Optimising an antibody Fv against a bacterial HIT domain-containing protein

The target is a HIT domain-containing protein from Bacteria. The structures and outcomes below are all computed, and no experiment stands behind any statement about binding.

Target sequence: MEGEVKRFELHPRLAADCFVAGHFELSLLLLMNDARYPWFILVPQRADVSEIHQLSGALRQQLMSESAAVSEALAVGFSADKINIAALGNVVPQLHVHHIARFRDDPAWPAPVWGKFPAIHYVDDAQLAVIQRLIAHLPPEMLDRA

Starting antibody Fv, VH and VL, each numbered sequentially from its first residue: VH: EVQLQQSGPELVKPGASVKMSCKASGYTFTKYTIHWVKQKPGQGLEWIGYINILIEDIKYNEKFKGKATLTSDKSSSTAYMELSSLTSEDSAVYYCARGLLMTYWGQGTLVTVSA VL: DIVMTQSPATLSVTPGDRVSLSCRASQSIGNQLHWYRQKSHESPRLLIKYVNELQSGIPSRFSGSGSGSDFTLSINSVEPEDVGVYYCQNKKDGIITFGSGTKLEIK

Here is the predicted structure of the unmutated complex.
């Protein structure tokens, strides 16, 4: 197995639709470019992973730890009423796990955010404040910022 | 408490190789990246590379590709660095450091390359 | 390749002085600038992360500032224990670069 090293690359569609906030020990942390919701995505930095069951037990435990940290930062930092978590891979097969802060008065409540309204992009670098707000509520030194 | 205990000093001849160790304790070894840093006597710090043990990702400073080889042994919670084809320019203290921000450092391993 | 240049190379001061140590990057590096201190015969120690965030346990007399490619570490009132060599550090695309270092010494 020495000599066959397949490098992790972020899928082009995720790169186009998201801002890179940084990385944890396992996952890349992205912010979806949709200003209607604080919407963060974890992408495990492993080549050829499309499903959670393809991660080892240790990697699944780490993914869950990173997911829990993001979820708590959304709940506390954005005062979310709920956190929606999903891995929807029909268009982008690369494993990516959505974490979306939901509010009772948000545009799609109580439905999932998909298929409701076109995205409203962040303007004037407004995404930077949203990213910094999440980071301020993450465990210290957990994220290597972009 | 987090500790990184490095192996003792090495006196080696030009052209040889040396393998040094960094034994981790006080935390879960596989969950944190280990960096390696070179410091020649009386000089500054030079980053060699890292090993992310969790995802088995290794990255080298281009200057050290072919010179340094980073490995780890999960069962002994130990990271290793091997330096090959030693010259007097490799005489230095070598540190290991843990974490994305290098918050915990080992005590260093002195390597002296002498004809 | 990013080059991190620190000035001055050596700074001799009297206890109580306010000092500033300069770090200049060869290109803009955003907030990916960290400061370490190495005392004689010791391993480096992280002081300041992301330009201006003090690491836990670092005295408040230390501060950081700057943006783009020009950064400063300041010590409000130098104490004898502050002697050592100060390094700035950048990370870009997974590559880590240390600055040339500034030696701080007491007259």
């Amino acid at each position: 197995m020495e000599g066959e090293v397949k490098r992790f690359e972020l899928h082009p569609r995720l790169a186009a639709d998201c801002f890179v906030a940084g990385h944890f020990e396992l996952s890349l942390l992205l912010l979806m470019n949709d200003a209607r919701y604080p919407w963060f995505i974890l992408v495990p930095q492993r080549a050829d992973v499309s499903e959670i069951h393809q991660l080892s037990g240790a990697l699944r435990q780490q993914l869950m730890s990173e997911s829990a940290a993001v979820s708590e930062a959304l709940a506390v930092g954005f005062s979310a009423d709920k956190i929606n978590i999903a891995a929807l891979g029909n268009v982008v097969p690369q494993l990516h796990v959505h974490h979306i802060a939901r509010f009772r008065d948000d545009p799609a409540w109580p439905a999932p955010v998909w298929g409701k309204f076109p995205a409203i992009h962040y303007v004037d670098d407004a995404q930077l404040a949203v990213i910094q707000r999440l980071i301020a509520h993450l465990p210290p030194e957990m994220l290597d910022r972009a | 408490e987090v500790q990184l205990q490095q192996s003792g000093p090495e006196l080696v001849k030009p052209g040889a190789s040396v393998k040094m160790s960094c034994k981790a304790s006080g935390y879960t070894f596989t969950k944190y990246t280990i960096h390696w840093v070179k410091q020649k006597p009386g000089q500054g710090l030079e980053w060699i590379g890292y090993i992310n043990i969790l995802i088995e990702d290794i990255k080298y400073n281009e200057k050290f590709k072919g010179k340094a080889t980073l490995t780890s042994d999960k069962s002994s919670s130990t990271a290793y660095m091997e330096l090959s084809s030693l010259t007097s320019e490799d005489s230095a203290v070598y540190y290991c450091a843990r974490g994305l921000l290098m918050t915990y450092w080992g005590q260093g391993t002195l390597v002296t390359v002498s004809a | 390749d990013i080059v991190m240049t620190q000035s001055p190379a050596t700074l001799s001061v009297t206890p109580g002085d306010r000092v500033s140590l300069s770090c200049r990057a060869s290109q803009s590096i955003g907030n990916q600038l960290h400061w370490y201190r190495q005392k004689s015969h010791e391993s480096p120690r992280l002081l300041i992360k992301y330009v201006n965030e003090l690491q836990s346990g670092i005295p408040s007399r230390f501060s950081g500032s700057g943006s783009g490619s020009d950064f400063t570490l300041s010590i409000n009132s130098v104490e004898p224990e502050d002697v050592g060599v100060y390094y700035c550090q950048n990370k870009k695309d997974g590559i880590i670069t240390f600055g040339s270092g500034t030696k701080l010494e007491i007259k």

Trial 1. The edit is I55A + E56D + L100R, all in VH. In the starting design, I55 in CDR-H2 packs against target L26 and R46 and makes a backbone hydrogen bond to R46. Its neighbour E56 has only a slight contact with R46, while L100 in CDR-H3 lies against target E25 and D144. The edited design is expected to be a far weaker binder, so the starting design remains the best design so far. The model gives no trustworthy placement for any of the three new side chains. Arginine might seem well suited to two acidic neighbours, but any such benefit does not rescue the set. Losing greasy surface at 55 and 100 may be the cause, though the trial cannot say which edit does the damage.

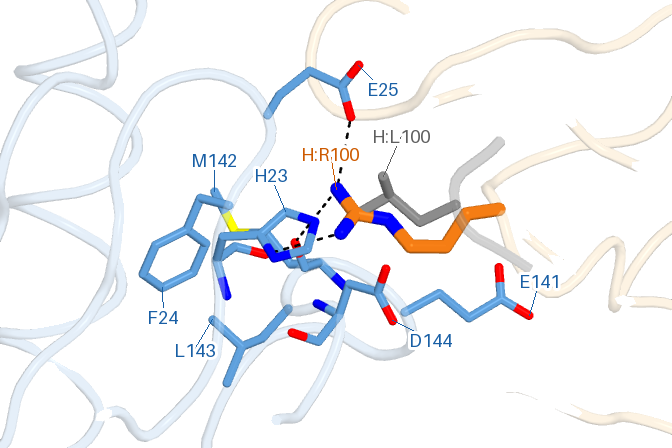
Close-up of VH L100R, with the old side chain in gray, the new one in orange and target residues, including E25 and D144, in blue. The close-ups each come from a single predicted structure, whose polar contacts are dashed; only those that persist from model to model count as bonds in the text.

Trial 2. The edit is VH I55N, made alone. I55 still has the role described above, with its side chain against target L26 and R46 and its backbone bonded to R46. With asparagine here, the antibody is expected to be a far weaker binder, and the edit is dropped. Again the model cannot place the new residue reliably, so there are no new contacts to interpret. A likely reason is that asparagine is polar and offers little greasy surface to L26. Alanine, part of the combined edit in trial 1, also lacks isoleucine's bulk.

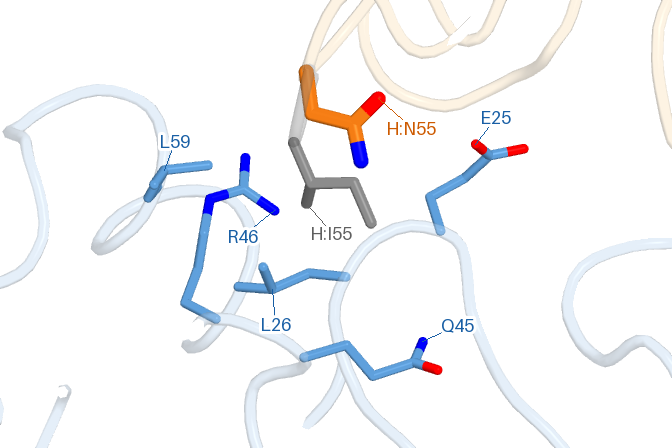
Close-up of VH I55N beside target residues L26, R46 and L59.

Trial 3. The edit is Y32N + E56R in VH. Y32 in CDR-H1 has a slight contact with target E25, and E56 in CDR-H2 a slight one with R46. The pair is expected to be a stronger binder than the starting design, and both edits are carried forward. N32 now makes a backbone hydrogen bond to E25, while R56 lies lightly against G3. The whole antibody also shifts on the target: T30 gains packing with P139 and M142, and I55 with L59, while N52 loses its hydrogen bond to the backbone of E25 and L54 leaves E25 and L26. Removing E56 gives up a possible attraction to R46, so charge alone does not explain the gain. With two edits and a moved pose, neither can be credited separately.

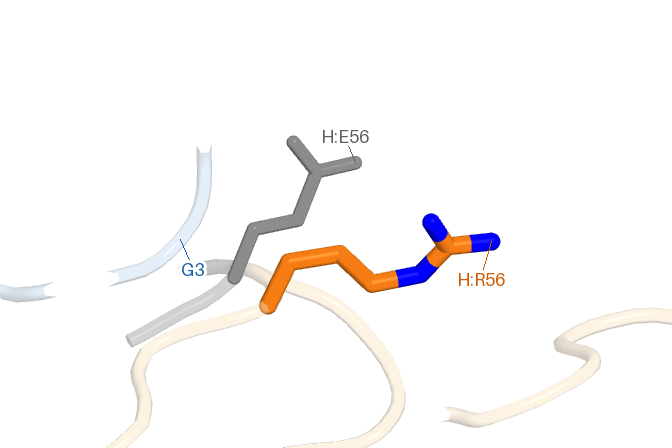
Close-up of VH E56R near target G3, with the old binder laid onto the new pose.

Trial 4. The edit is VH N52K. N52, in CDR-H2, makes a side-chain hydrogen bond to target E25. The lysine version is expected to be a weaker binder than the best design so far, and asparagine stays. K52 has only a slight contact with H23 and forms no salt bridge with E25, although their charges are opposite. L54 gains packing with L59 and Q62, but T30 loses P139, T33 loses its backbone hydrogen bond to E25, and I55 loses L59. The likeliest reason is that the longer, charged side chain gives up a good polar contact without replacing it.

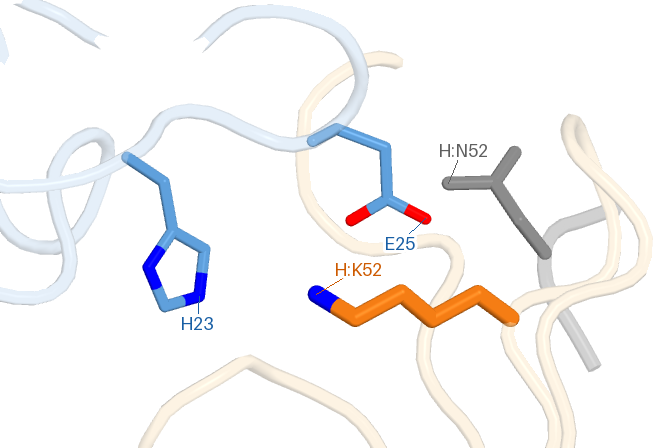
Close-up of VH N52K with target residues H23 and E25.

Trial 5. The edit is VH T103Y, in CDR-H3. T103 both hydrogen-bonds to target E141 and packs against it. With tyrosine, the design is expected to be a stronger binder, and Y103 is carried forward. Y103 keeps the packing on E141 but not the hydrogen bond, which the neighbouring Y104 now supplies. L100 also reaches F24 and L143, while T30 loses P139 and M142 and I55 loses Q62. The broader aromatic surface of tyrosine probably covers E141 better than threonine can, though the changes around it may matter as much.

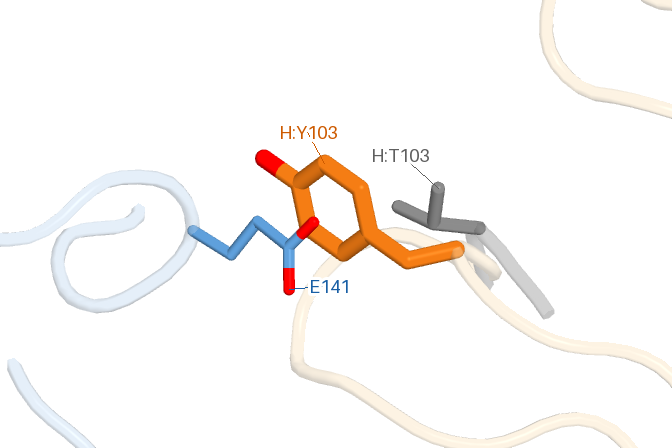
Close-up of VH T103Y against target E141.

Trial 6. The edit is VH L100I, a swap between two greasy side chains of equal size. L100 now packs against target F24, E25, L143 and D144. The isoleucine version is expected to be a far weaker binder, so leucine is kept. I100 holds on to F24 and D144 but loses E25 and L143. Since size and greasiness are matched, the difference probably lies in shape: isoleucine branches closer to the backbone and seems to fill this site less completely.

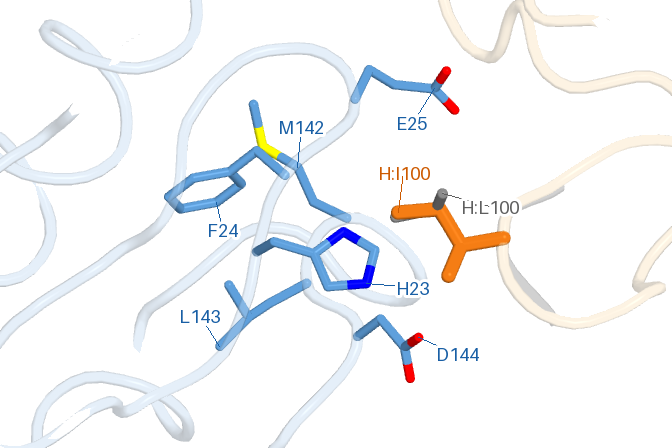
Close-up of VH L100I among target residues F24, E25, L143 and D144.

Trial 7. The edit is VH L54T. L54, in CDR-H2, packs against target A58, L59 and Q62. The threonine version is expected to be a stronger binder than the best design so far, and T54 is carried forward. The new residue itself does less, with only slight contacts to A58 and Q62. Elsewhere, F29 gains a backbone hydrogen bond to Q62 and packing with S65, T30 regains M142, and L100 loses L143. A smaller side chain may let CDR-H1 settle closer, but the contacts only partly explain the gain.

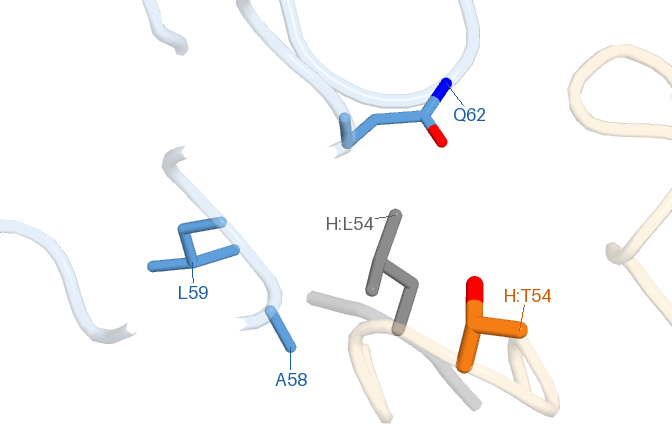
Close-up of VH L54T near target residues A58, L59 and Q62.

Trial 8. The edit is F29S + K31G in VH plus N31T in VL. VH F29 makes a backbone hydrogen bond to target Q62 and packs against S65 and M142. VH K31 forms a salt bridge with E141, and VL N31, in CDR-L1, hydrogen-bonds to the backbone of A146. Together the three edits are expected to give a stronger binder, and all are carried forward. S29 now packs against P139 and hydrogen-bonds to the backbone of P140. G31 has a slight contact with E25, and VL T31 a slight one with A146. VH T30 bonds to and packs against E141 while leaving M142, and VL Q32 gains a hydrogen bond to D144. A small polar residue at 29 plausibly suits the exposed backbone at P140, but the three edits are not separated here.

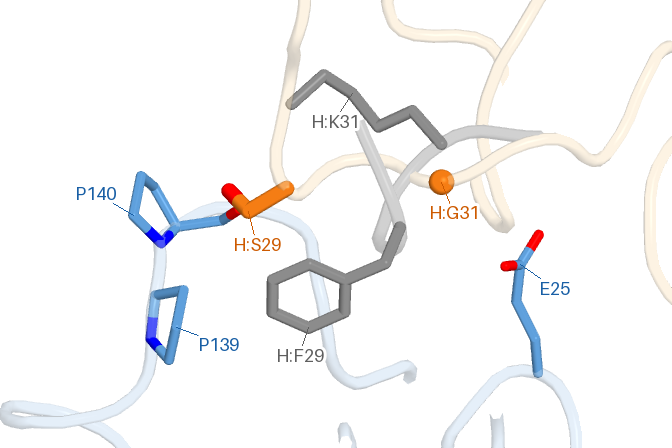
Close-up of VH F29S and K31G near target residues E25, P139 and P140, with the old binder laid onto the new pose.

Trial 9. The edit is VH D57E. D57, in CDR-H2, forms a salt bridge with target R46. With glutamate, the design is expected to be a weaker binder, and aspartate stays. E57 has only slight contacts with E25 and R46. S29 also loses P139, T30 its hydrogen bond to E141, and I55 its packing on L26. The charge is unchanged, so the extra length of glutamate is the likely problem.

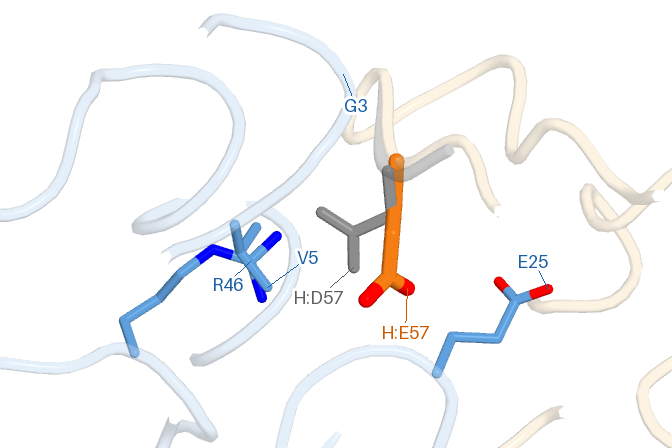
Close-up of VH D57E with target residues E25 and R46.

Trial 10. The edit is VH I58Y. I58, at the end of CDR-H2, packs against target G3. The tyrosine version is expected to bind about as well as the best design so far, and isoleucine is retained. Y58 covers more of the target, packing against M1 and E4 as well as G3. That added contact brings no predicted gain, perhaps because this stretch near the target's first residue contributes little.

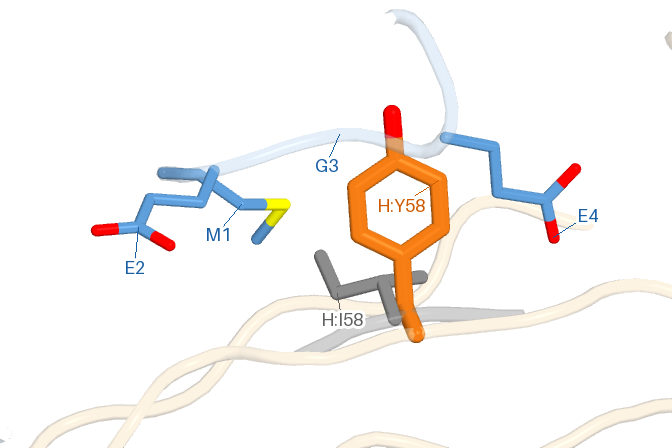
Close-up of VH I58Y beside target residues M1, G3 and E4.

Trial 11. The edit is G31R + T54Y in VH. G31 has a slight contact with target E25, and T54 a slight one with A58. The pair is expected to be a far weaker binder, and neither edit is kept. Yet both new residues find partners: R31 hydrogen-bonds to the backbone of P140 and packs against E141, while Y54 packs against A58 and bonds to Q61. L100 also gains L143. Against this, S29 loses both P139 and P140, and T30 its hydrogen bond to E141. The bulky arginine may displace its neighbours in CDR-H1, but the share owed to Y54 is unknown.

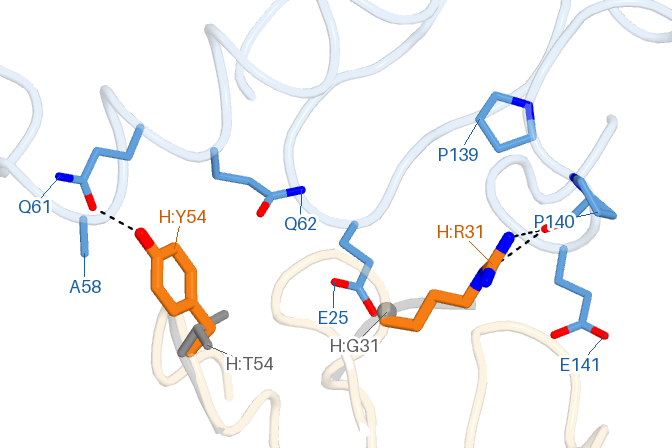
Close-up of VH G31R and T54Y with target residues A58, Q61, P140 and E141.

Trial 12. The edit is Y103R in VH plus Y50N in VL. VH Y103 packs against target E141. VL Y50, in CDR-L2, hydrogen-bonds to D144 and to the backbone of R145, and packs against R145. The double edit is expected to be a weaker binder, and both tyrosines stay. R103 forms a salt bridge with E141, as does VL K49, but N50 keeps only its packing on R145. T30 now bonds to the backbone of E141 instead of its side chain, L100 loses H23, and Y104 loses its hydrogen bond to E141. New charge pairing does not make up for what is lost, though the trial cannot divide the blame.

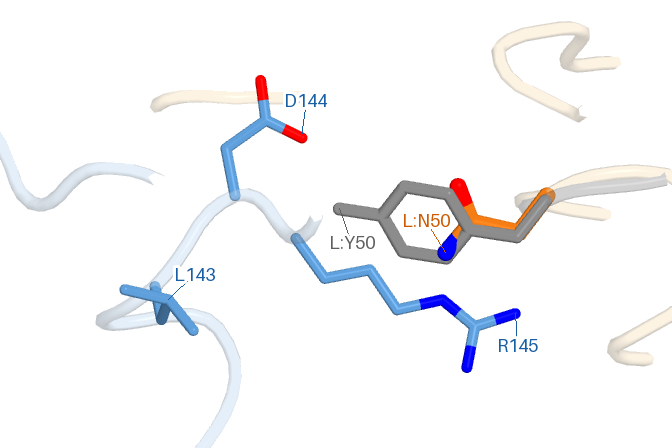
Close-up of VL Y50N with target residues D144 and R145.

Trial 13. The edit is VH R56Y. R56 lies lightly against target M1, E2 and G3. The tyrosine version is expected to bind about as well as the best design so far, and arginine is retained. Y56 has no steady contact with the target, and D57 loses its salt bridge with R46. Position 56 therefore seems tolerant. Why losing the salt bridge carries no predicted cost here is not clear from the contacts.

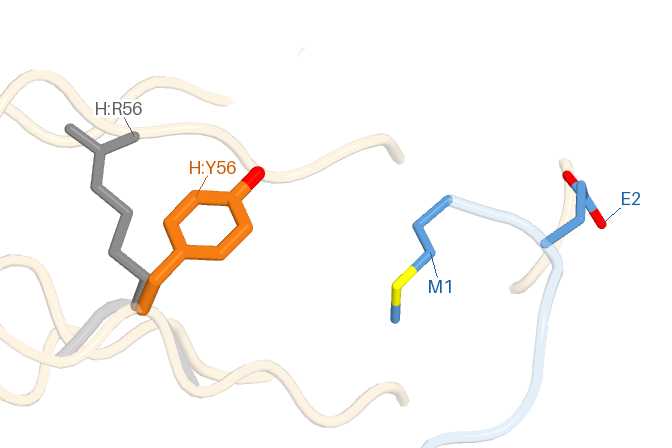
Close-up of VH R56Y near target residues M1 and E2.

Trial 14. The edit is VH Y104H. Y104, in CDR-H3, hydrogen-bonds to target E141 and packs against it. With histidine, the design is expected to be an equally good binder, and tyrosine is retained. H104 keeps the hydrogen bond but not the packing. L100 gains L143, while T30 loses its packing on E141. The preserved polar contact may be what makes the swap tolerable.

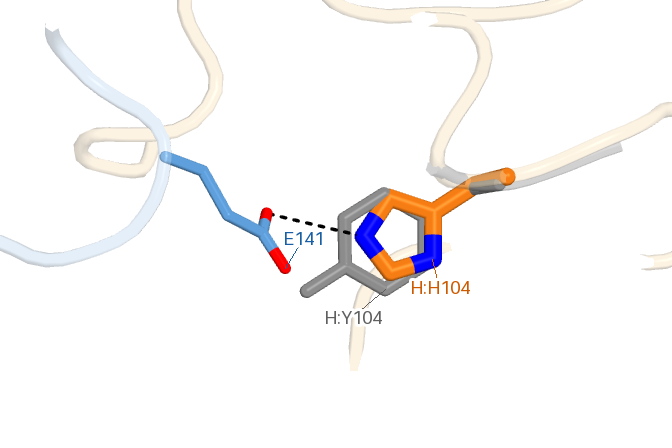
Close-up of VH Y104H with target E141.

Trial 15. The edit is VH G31Q, made alone. G31 offers only its slight contact with target E25. The glutamine version is expected to be a weaker binder, and glycine stays. Q31 gains a hydrogen bond to E141, but S29 loses P139 and P140, and T30 loses its own hydrogen bond to E141. One new polar contact seems to come at the expense of several neighbouring ones, plausibly because glutamine needs space that glycine leaves free.

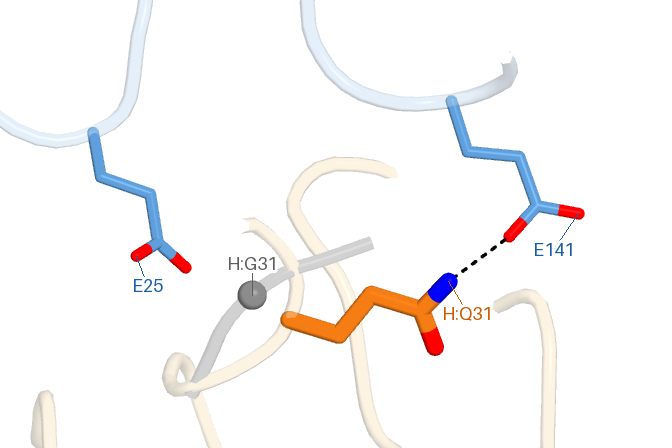
Close-up of VH G31Q with target residues E25 and E141.

The best design overall is the one reached in trial 8. It carries Y32N, E56R, T103Y, L54T, F29S and K31G in VH, and N31T in VL. It is expected to be a far stronger binder than the starting design.

Final antibody Fv, VH and VL: VH: EVQLQQSGPELVKPGASVKMSCKASGYTSTGNTIHWVKQKPGQGLEWIGYINITIRDIKYNEKFKGKATLTSDKSSSTAYMELSSLTSEDSAVYYCARGLLMYYWGQGTLVTVSA VL: DIVMTQSPATLSVTPGDRVSLSCRASQSIGTQLHWYRQKSHESPRLLIKYVNELQSGIPSRFSGSGSGSDFTLSINSVEPEDVGVYYCQNKKDGIITFGSGTKLEIK

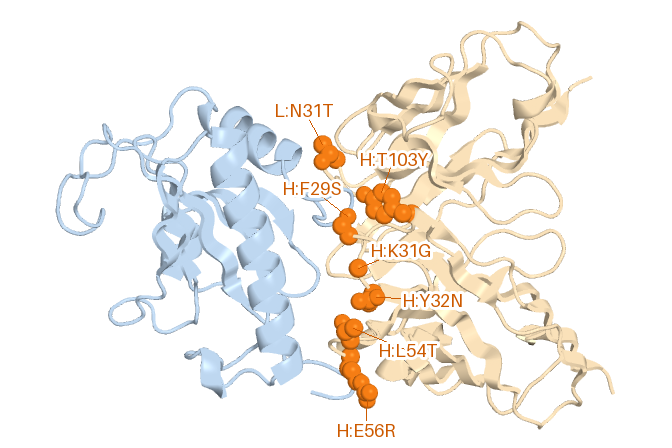
The whole final complex, with the target in pale blue, the binder in pale orange and the side chains that differ from the start as orange spheres.

What the predictions favor for this target is a greasy core in VH ringed by well-fitted polar contacts. L100 is the clearest anchor: leucine lies among H23, F24, E25 and D144, and even isoleucine is expected to cost a great deal. I55 needs aliphatic bulk against L26, L59 and Q62; asparagine fails there on its own, and alanine fails within a combined edit.

Around that core, size matters as much as charge. N52 suits E25 better than lysine does, and D57 suits R46 better than glutamate, although the R56Y result leaves doubt about how much that salt bridge is worth. In CDR-H1, glycine at 31 is favored over glutamine, and probably over arginine, apparently because it leaves S29 and T30 free to meet P139, P140 and E141. Serine at 29 comes from a combined edit, so its own share is unproven. At 54, threonine is favored over leucine, while tyrosine is doubtful because it was tried only alongside G31R.

E141 favors an aromatic residue at 103, where tyrosine improves on threonine; arginine there remains unresolved. Position 104 accepts tyrosine or histidine, both able to hydrogen-bond to E141. In VL, Y50, Q32, E53 and K91 engage D144 and R145 with polar and charged groups, but only Y50 is tested, and only in company.

Positions 56 and 58, near the start of the target chain, tolerate change and offer little predicted return. The main thing to avoid is judging an edit by its own new contact: K31G gives up a salt bridge within a winning set, while G31Q gains a hydrogen bond and still loses ground. An edit here is better judged by whether its neighbours keep their hold.